An exposed phenylalanine marks this site on the single-stranded DNA-binding protein of Priestia aryabhattai. It lies on a strand with a glutamate, an arginine and a tyrosine, beside a helix bearing both acidic and basic side chains. All structures and binding outcomes described here are computed, and none has been measured.

Target sequence: MAIITVCGNVGNAEFRYSPNGHPVLTVSIADKRWNFKDEKEETYWIRAVWFGERAEKLANSIPKAKVISVTGKEAYKIYEGKIDRSIDPLDHTILQFKANDDTSPRNDTNQQQEESYPPPSDKDIPFL

Starting binder, a 76-residue minibinder: GPLSYAERILKKYKNQIPKKQLRKFKKEIKLLKKVSFSKKDRRKINRQMRRAKRKEKKYPYAAAALIISGAMNILN

Folding the sequences together gives this model.
């Protein structure tokens, strides 16, 4: 068992109810690492998953995060020849919220356009 | 009905739902409006709407997901 802390940008954040009715929050985190050999930044995605009432609560905050730190049990499996990395969270900290997009919730009727970006005025930190 | 309620949630709380998820939900609602649900399935979706109304103020993302994911799970 490995306990790790991953800090990185929040990518996709999706909240759904499973077919059995269980709440599930799934969040991808960009684990960016410097490759000294090739002198470039590489991104390794890791998936964090929360369940139950905790997932319902955190769906109000974690999807708004730009940068998150998650501590938890690391797992991976090989699926169709690819590594699928995951973390079972024990704790998290939102380090930065996305900018509140006051100029950009502009076209709710046209969601195919480029997104909008206001600074967030959200003061809630889920970690309180 | 439930799908109209879900649309109102998406509009009212758009800034609390990730934009990619909001787009996906809107597409799913359009698909779900074309489905002819059985009486049994409509009752299940109406129960999810009642649950969603109780969650709306505190958990608006979850409220929308409860209806939309619930209906999509029935379809699949």
């Amino acid at each position: 068992m490995a306990i790790i802390t991953v800090c990185g940008n929040v990518g996709n954040a999706e909240f759904r109810y499973s077919p059995n009715g269980h709440p599930v929050l799934t969040v991808s985190i960009a684990d960016k690492r410097w490759n000294f050999k090739d002198e470039k930044e590489e991104t390794y995605w890791i998936r964090a998953v929360w369940f139950g009432e905790r997932a319902e609560k955190l769906a109000n905050s974690i999807p708004k995060a730009k940068v998150i730190s998650v501590t938890g049990k690391e797992a991976y499996k090989i699926y169709e020849g690819k590594i699928d990395r995951s973390i079972d969270p024990l704790d998290h900290t939102i380090l930065q919220f996305k900018a509140n997009d006051d100029t950009s919730p502009r076209n709710d009727t046209n969601q195919q356009q480029e997104e909008s970006y206001p600074p967030p005025s959200d003061k809630d930190i889920p970690f309180l | 009905g439930p799908l109209s309620y879900a649309e109102r949630i998406l509009k009212k709380y758009k800034n609390q739902i990730p934009k990619k998820q909001l787009r996906k939900f809107k597409k799913e609602i359009k698909l779900l409006k074309k489905v002819s649900f059985s009486k049994k399935d409509r009752r299940k979706i109406n129960r999810q709407m009642r649950r969603a109304k109780r969650k709306e103020k505190k958990y608006p993302y979850a409220a929308a997901a409860l209806i939309i994911s619930g209906a999509m799970n029935i379809l699949n």

Binder helix 4 lies against target Phe15 and Tyr17, helix 2 reaches target Glu14, and the end of helix 3 and the following loop meet the target helix around Glu56. Each design changes the best binder so far, called the template, and is compared with it. The starting binder is the first template.

## Design 1

Tyr59Glu + Met72Asp replaces a loop tyrosine that rests on target Glu56 and Lys57, and a helix 4 methionine with no lasting contact. The calculation disfavors the pair, and the template stays. No reliable pose emerges. A carboxylate beside target Glu56 may be repelled, although the two changes cannot be separated.

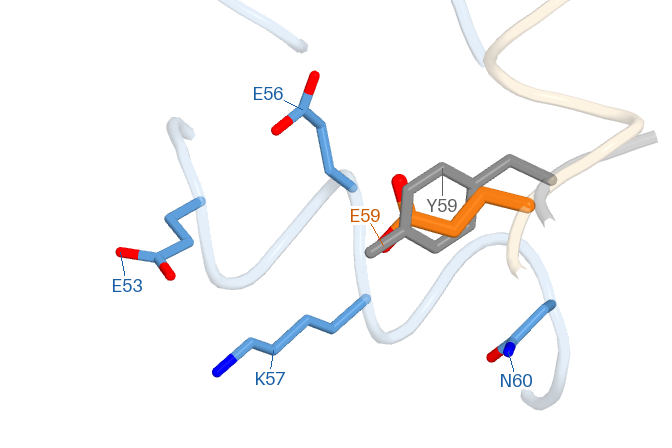
Tyr59Glu near target Glu53, Glu56 and Lys57, with the old side chain gray, the new one orange and target residues blue. Each close-up shows one of several predicted models, with close polar atoms joined by dashes; a bond that most other predictions lack is treated as absent in the text.

## Design 2

Tyr61Arg removes a helix 4 ring that lies against target Phe15 and Ala59 and hydrogen-bonds to the Phe15 backbone. This change is disfavored and dropped. The binder cannot be placed with confidence, perhaps because a flexible, charged side chain suits this largely nonpolar patch poorly.

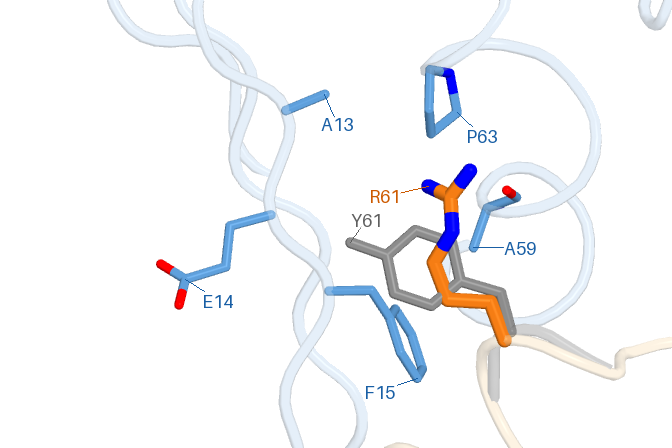
Tyr61Arg laid onto the template pose, near target Phe15, Ala59 and Pro63.

## Design 3

Arg23Lys + Asn73Lys alters a helix 2 arginine without a stable partner and a helix 4 asparagine that bonds to the backbone of target Tyr17 and Ser18 and touches Pro19. The calculation disfavors the design, so neither change is kept. Its pose is uncertain. Loss of the amide, which can both donate and accept hydrogen bonds, is a plausible cause.

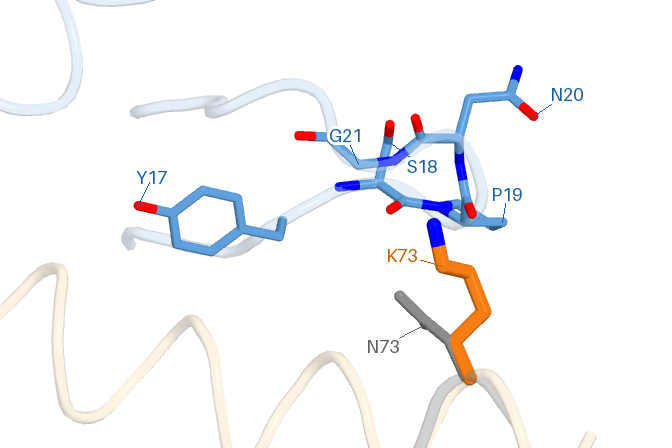
Asn73Lys laid onto the template pose, near target Tyr17, Ser18 and Pro19.

## Design 4

Tyr59Asn + Ala62Tyr shrinks the loop residue lying on target Glu56 and Lys57 and enlarges a helix 4 alanine tucked against target Phe15 and Glu56. The combination is strongly disfavored and discarded. No dependable pose is found. The new ring may crowd the interface, the loop may lose useful packing, or both.

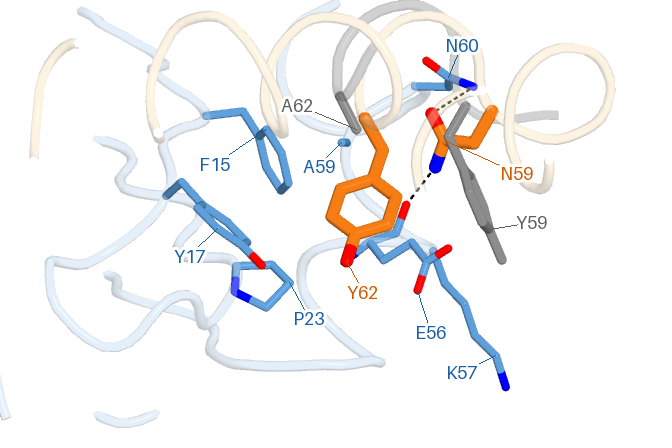
Ala62Tyr + Tyr59Asn near target Phe15, Tyr17, Glu56 and Lys57.

## Design 5

Ala62Val + Ser69Thr modestly enlarges two helix 4 residues, the first touching target Phe15 and Glu56 and the second target Tyr17. The calculation is essentially indifferent, and the template stands. In a shifted pose, Val62 also reaches target Tyr17, while Thr69 meets target Arg16 and bonds to the Tyr17 backbone. Binder Gln21 gains a bond to the target Phe15 backbone. Small additions seem to fit, but the extra contacts bring no predicted benefit.

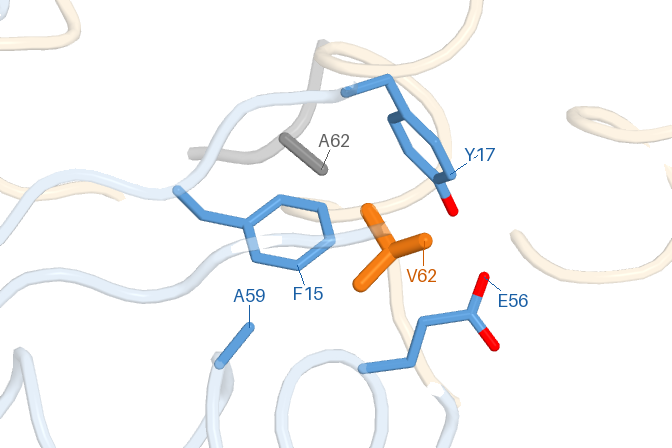
Ala62Val near target Phe15, Tyr17 and Glu56.

## Design 6

Lys58His changes a helix 3 residue whose backbone hydrogen-bonds to target Asn60. The design is neither favored nor disfavored, and is not adopted. The pose moves and His58 only grazes target Asn60. Because the original bond uses the binder's main chain, the side chain here may matter little.

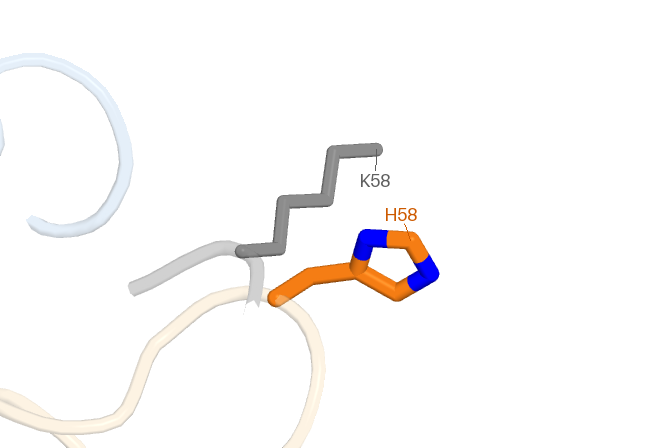
Lys58His, with no target residue close enough to be drawn.

## Design 7

Lys19Ser + Lys55Trp removes a helix 2 lysine that brushes target Glu115 and Tyr117, and a helix 3 lysine that forms a salt bridge with target Glu56. The calculation strongly disfavors the pair, leaving the template in place. The complex has no well-defined pose. Trading a salt bridge for a bulky neutral ring is a likely cost, though Ser19 may contribute.

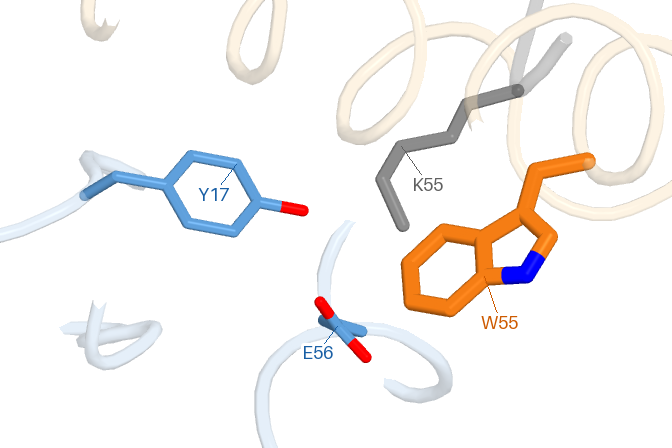
Lys55Trp near target Tyr17 and Glu56.

## Design 8

Lys24Glu + Tyr61Ile reverses a helix 2 charge paired with target Glu14 and replaces the ring that contacts target Phe15 and Ala59. This design is favored by the calculation and becomes the template.

The pose shifts, and Glu24 forms a salt bridge with target Arg16 despite staying near the like-charged Glu14. Ile61 still touches target Phe15 but has no hydroxyl for the backbone bond. Binder Pro18 now meets target Ala13, and binder Gln21 lies against target Phe15 and bonds to its backbone. The new charge pairing may explain the gain, but this design alone cannot assign credit.

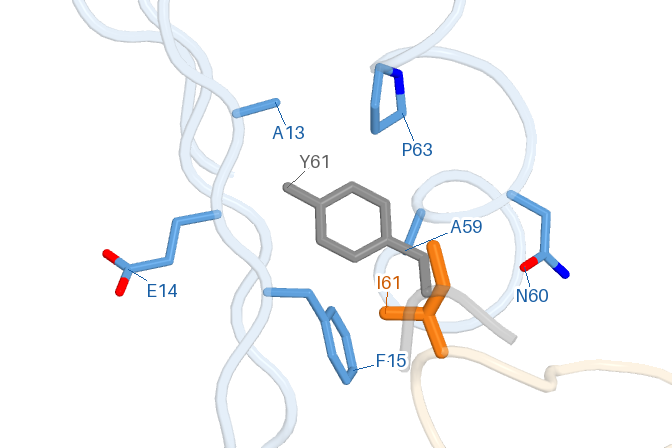
Tyr61Ile near target Phe15, Ala59 and Pro63.

## Design 9

Asn73Lys, now alone, replaces the amide that bonds to the backbone of target Tyr17 and Ser18 and touches Pro19. The calculation disfavors it, and the asparagine stays. Lys73 bonds to the target Pro19 backbone instead, and binder Phe25 gains contact with target Arg16. These apparently do not make up for the amide's hold on the end of the strand, consistent with design 3.

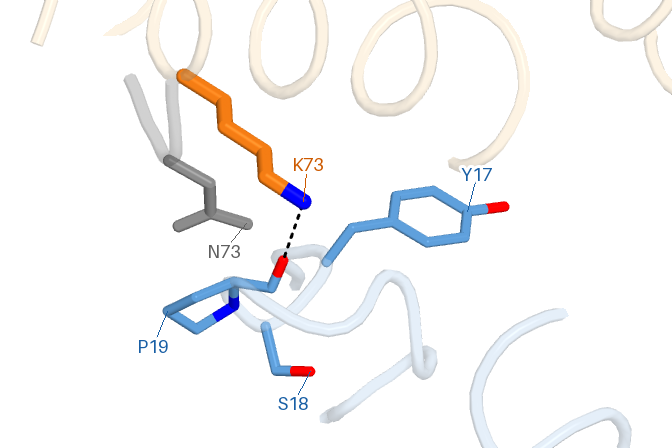
Asn73Lys near target Tyr17, Ser18 and Pro19.

## Design 10

Gln21Tyr + Glu24Thr changes two helix 2 residues: the glutamine that touches target Glu14 and Phe15 and bonds to the Phe15 backbone, and the glutamate paired with target Arg16. The result is strongly disfavored and set aside.

Tyr21 lies against target Glu14, Phe15 and Pro63 without the hydrogen bond, and Thr24 has no lasting partner. As the pose shifts, binder Ile61 leaves target Phe15 for Asn60, binder Pro18 leaves target Ala13, and binder Lys58 loses its bond to target Asn60. The added ring seems a poor substitute for the lost polar contacts.

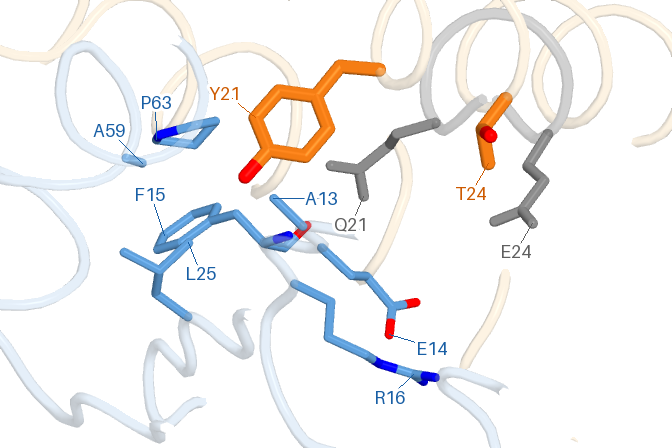
Gln21Tyr + Glu24Thr near target Glu14, Phe15, Arg16 and Pro63.

## Design 11

Lys55Glu reverses the charge of the helix 3 lysine paired with target Glu56. The calculation strongly disfavors this single change, and the template is retained. The binder adopts a different pose, with Glu55 against target Tyr17 and Gly21. Attraction to target Glu56 has presumably become repulsion. Together with design 7, this suggests that the positive charge helps fix the binder's position.

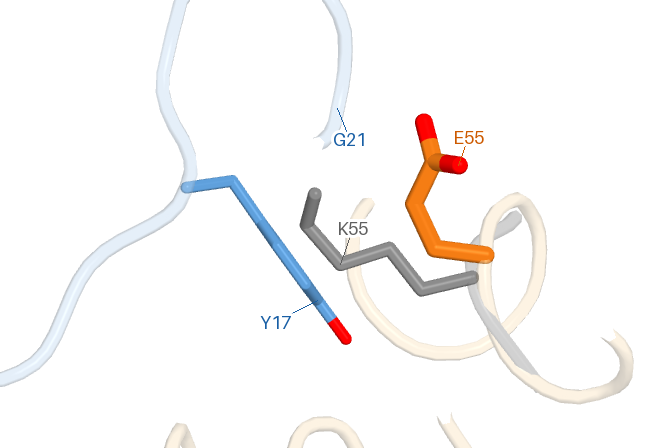
Lys55Glu near target Tyr17 and Gly21, with the old binder laid onto the new pose.

## Design 12

Ile61Tyr restores the original ring in place of an isoleucine that touches only target Phe15. The reversion is favored and becomes the template. Tyr61 regains target Ala59 and the bond to the Phe15 backbone, while binder Gln21 keeps its own bond but no longer packs against that residue.

Tyrosine probably surpasses both isoleucine and arginine by combining a flat nonpolar face with a well-placed hydroxyl. The template now differs from the start only by Lys24Glu, which therefore accounts for the predicted gain so far.

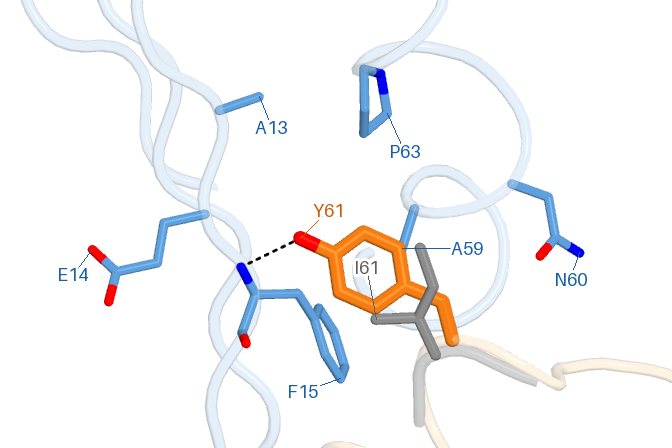
Ile61Tyr near target Phe15, Ala59 and Pro63.

## Design 13

Gln21Trp + Ala62Leu enlarges the glutamine that touches target Glu14 and bonds to the Phe15 backbone, and the alanine now nestled among target Phe15, Tyr17 and Glu56. The calculation strongly disfavors the design, and it is dropped. No trustworthy pose remains. Crowding at either position would fit designs 4 and 10, but neither change is tested alone.

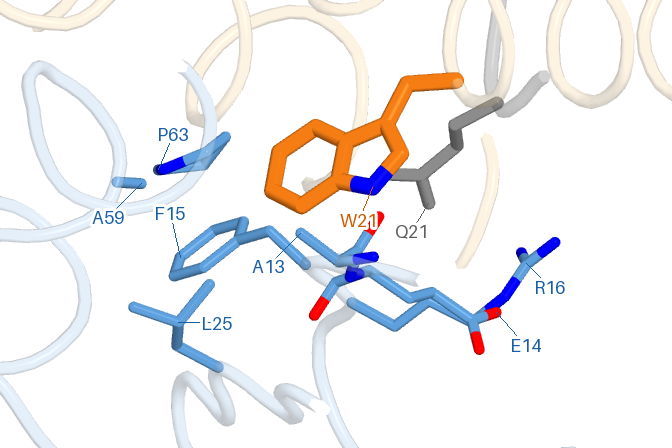
Gln21Trp laid onto the template pose, near target Glu14, Phe15 and Arg16.

## Design 14

Tyr59Leu + Asn73Gln replaces the loop ring on target Glu56 and Lys57 and lengthens the amide that holds target Tyr17, Ser18 and Pro19. The pair is disfavored, so the template is unchanged. Gln73 keeps the asparagine's contacts, whereas Leu59 touches only target Glu56, and binder Ala62 loses contact with that glutamate. Reduced packing on the target helix is the likelier cause, though a cost from the longer amide is possible.

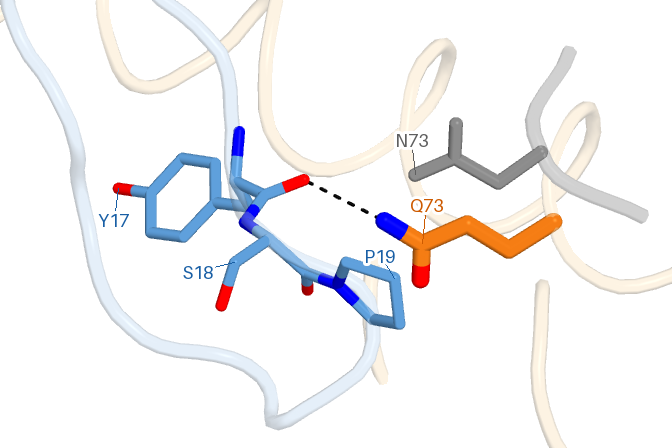
Asn73Gln near target Tyr17, Ser18 and Pro19.

## Design 15

Arg23Glu reverses the charge of a helix 2 residue with no consistent target contact. The calculation shows no clear preference, and the arginine stays. Glu23 also finds no partner. Unlike its neighbor at binder position 24, this residue appears to lie outside the interface.

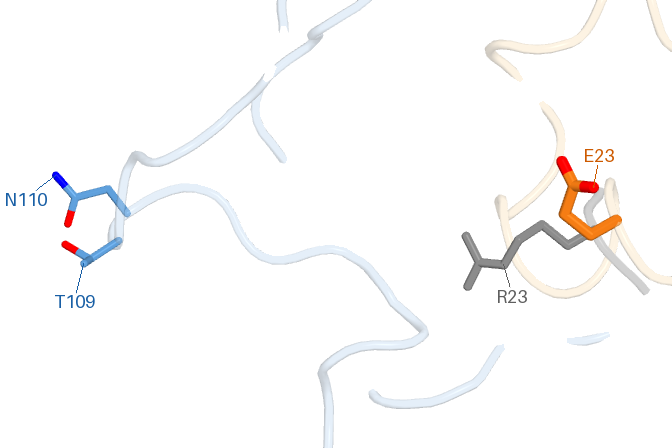
Arg23Glu with target Thr109 and Asn110.

## Design 16

Gln16Leu + Ser69Asp changes a helix 1 glutamine that skims target Ala59 and Lys64, and a helix 4 serine that touches target Tyr17 and bonds to its backbone. The calculation favors the pair, and both are carried forward.

Leu16 rests against target Asn60 and Lys64. Asp69 keeps the serine's contacts and adds packing and a salt bridge with target Arg16. Binder Phe25 also meets that arginine, and binder Tyr59 touches and hydrogen-bonds to target Glu53, while binder Asn73 loses its bond to the target Tyr17 backbone. Threonine here also reached Arg16 without a net gain, so charge may be what matters, but Leu16 could equally be responsible.

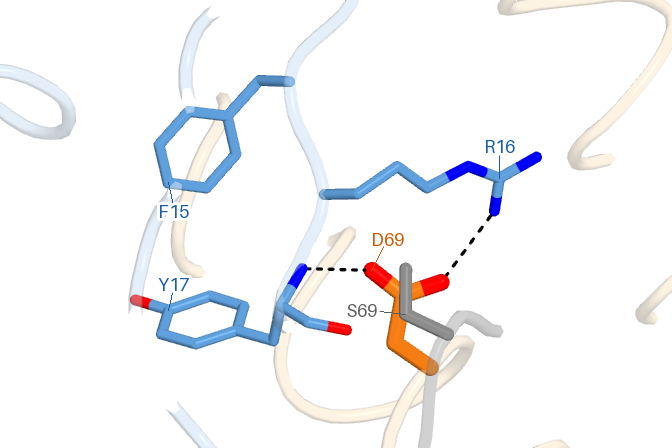
Ser69Asp near target Phe15, Arg16 and Tyr17.

## The final binder

Design 16 is the best overall. It carries Gln16Leu + Lys24Glu + Ser69Asp, is strongly favored over the start, and has a confidently predicted interface. That model also shows salt bridges from binder Glu28 to target Arg16 and from binder Lys19 to target Asp101.

Final sequence: GPLSYAERILKKYKNLIPKKQLREFKKEIKLLKKVSFSKKDRRKINRQMRRAKRKEKKYPYAAAALIIDGAMNILN

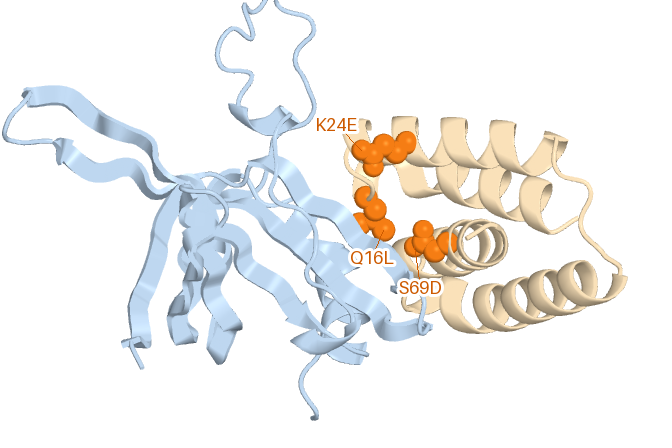
The final complex, with the target pale blue, the binder pale orange and side chains that differ from the start as orange spheres.

## What the target wants

The predictions favor a binder that covers target Phe15 and Tyr17 and hydrogen-bonds to the exposed backbone there. Binder position 61 prefers tyrosine, supported by glutamine at 21, asparagine at 73, a small residue at 62, and the untested Ala65 and Leu66.

They also favor acids around target Arg16, most clearly binder Glu24 and possibly Asp69. Along the target helix, binder position 55 calls for lysine opposite Glu56, tyrosine appears best at 59, and leucine at 16 may add packing. Binder positions 23 and 58 tolerate the single changes tried.

The calculation argues against an acid at binder position 55, arginine or isoleucine at 61, and lysine at 73. Large side chains at binder positions 21 and 62 and loss of Tyr59 also look best avoided, although that evidence comes only from paired changes.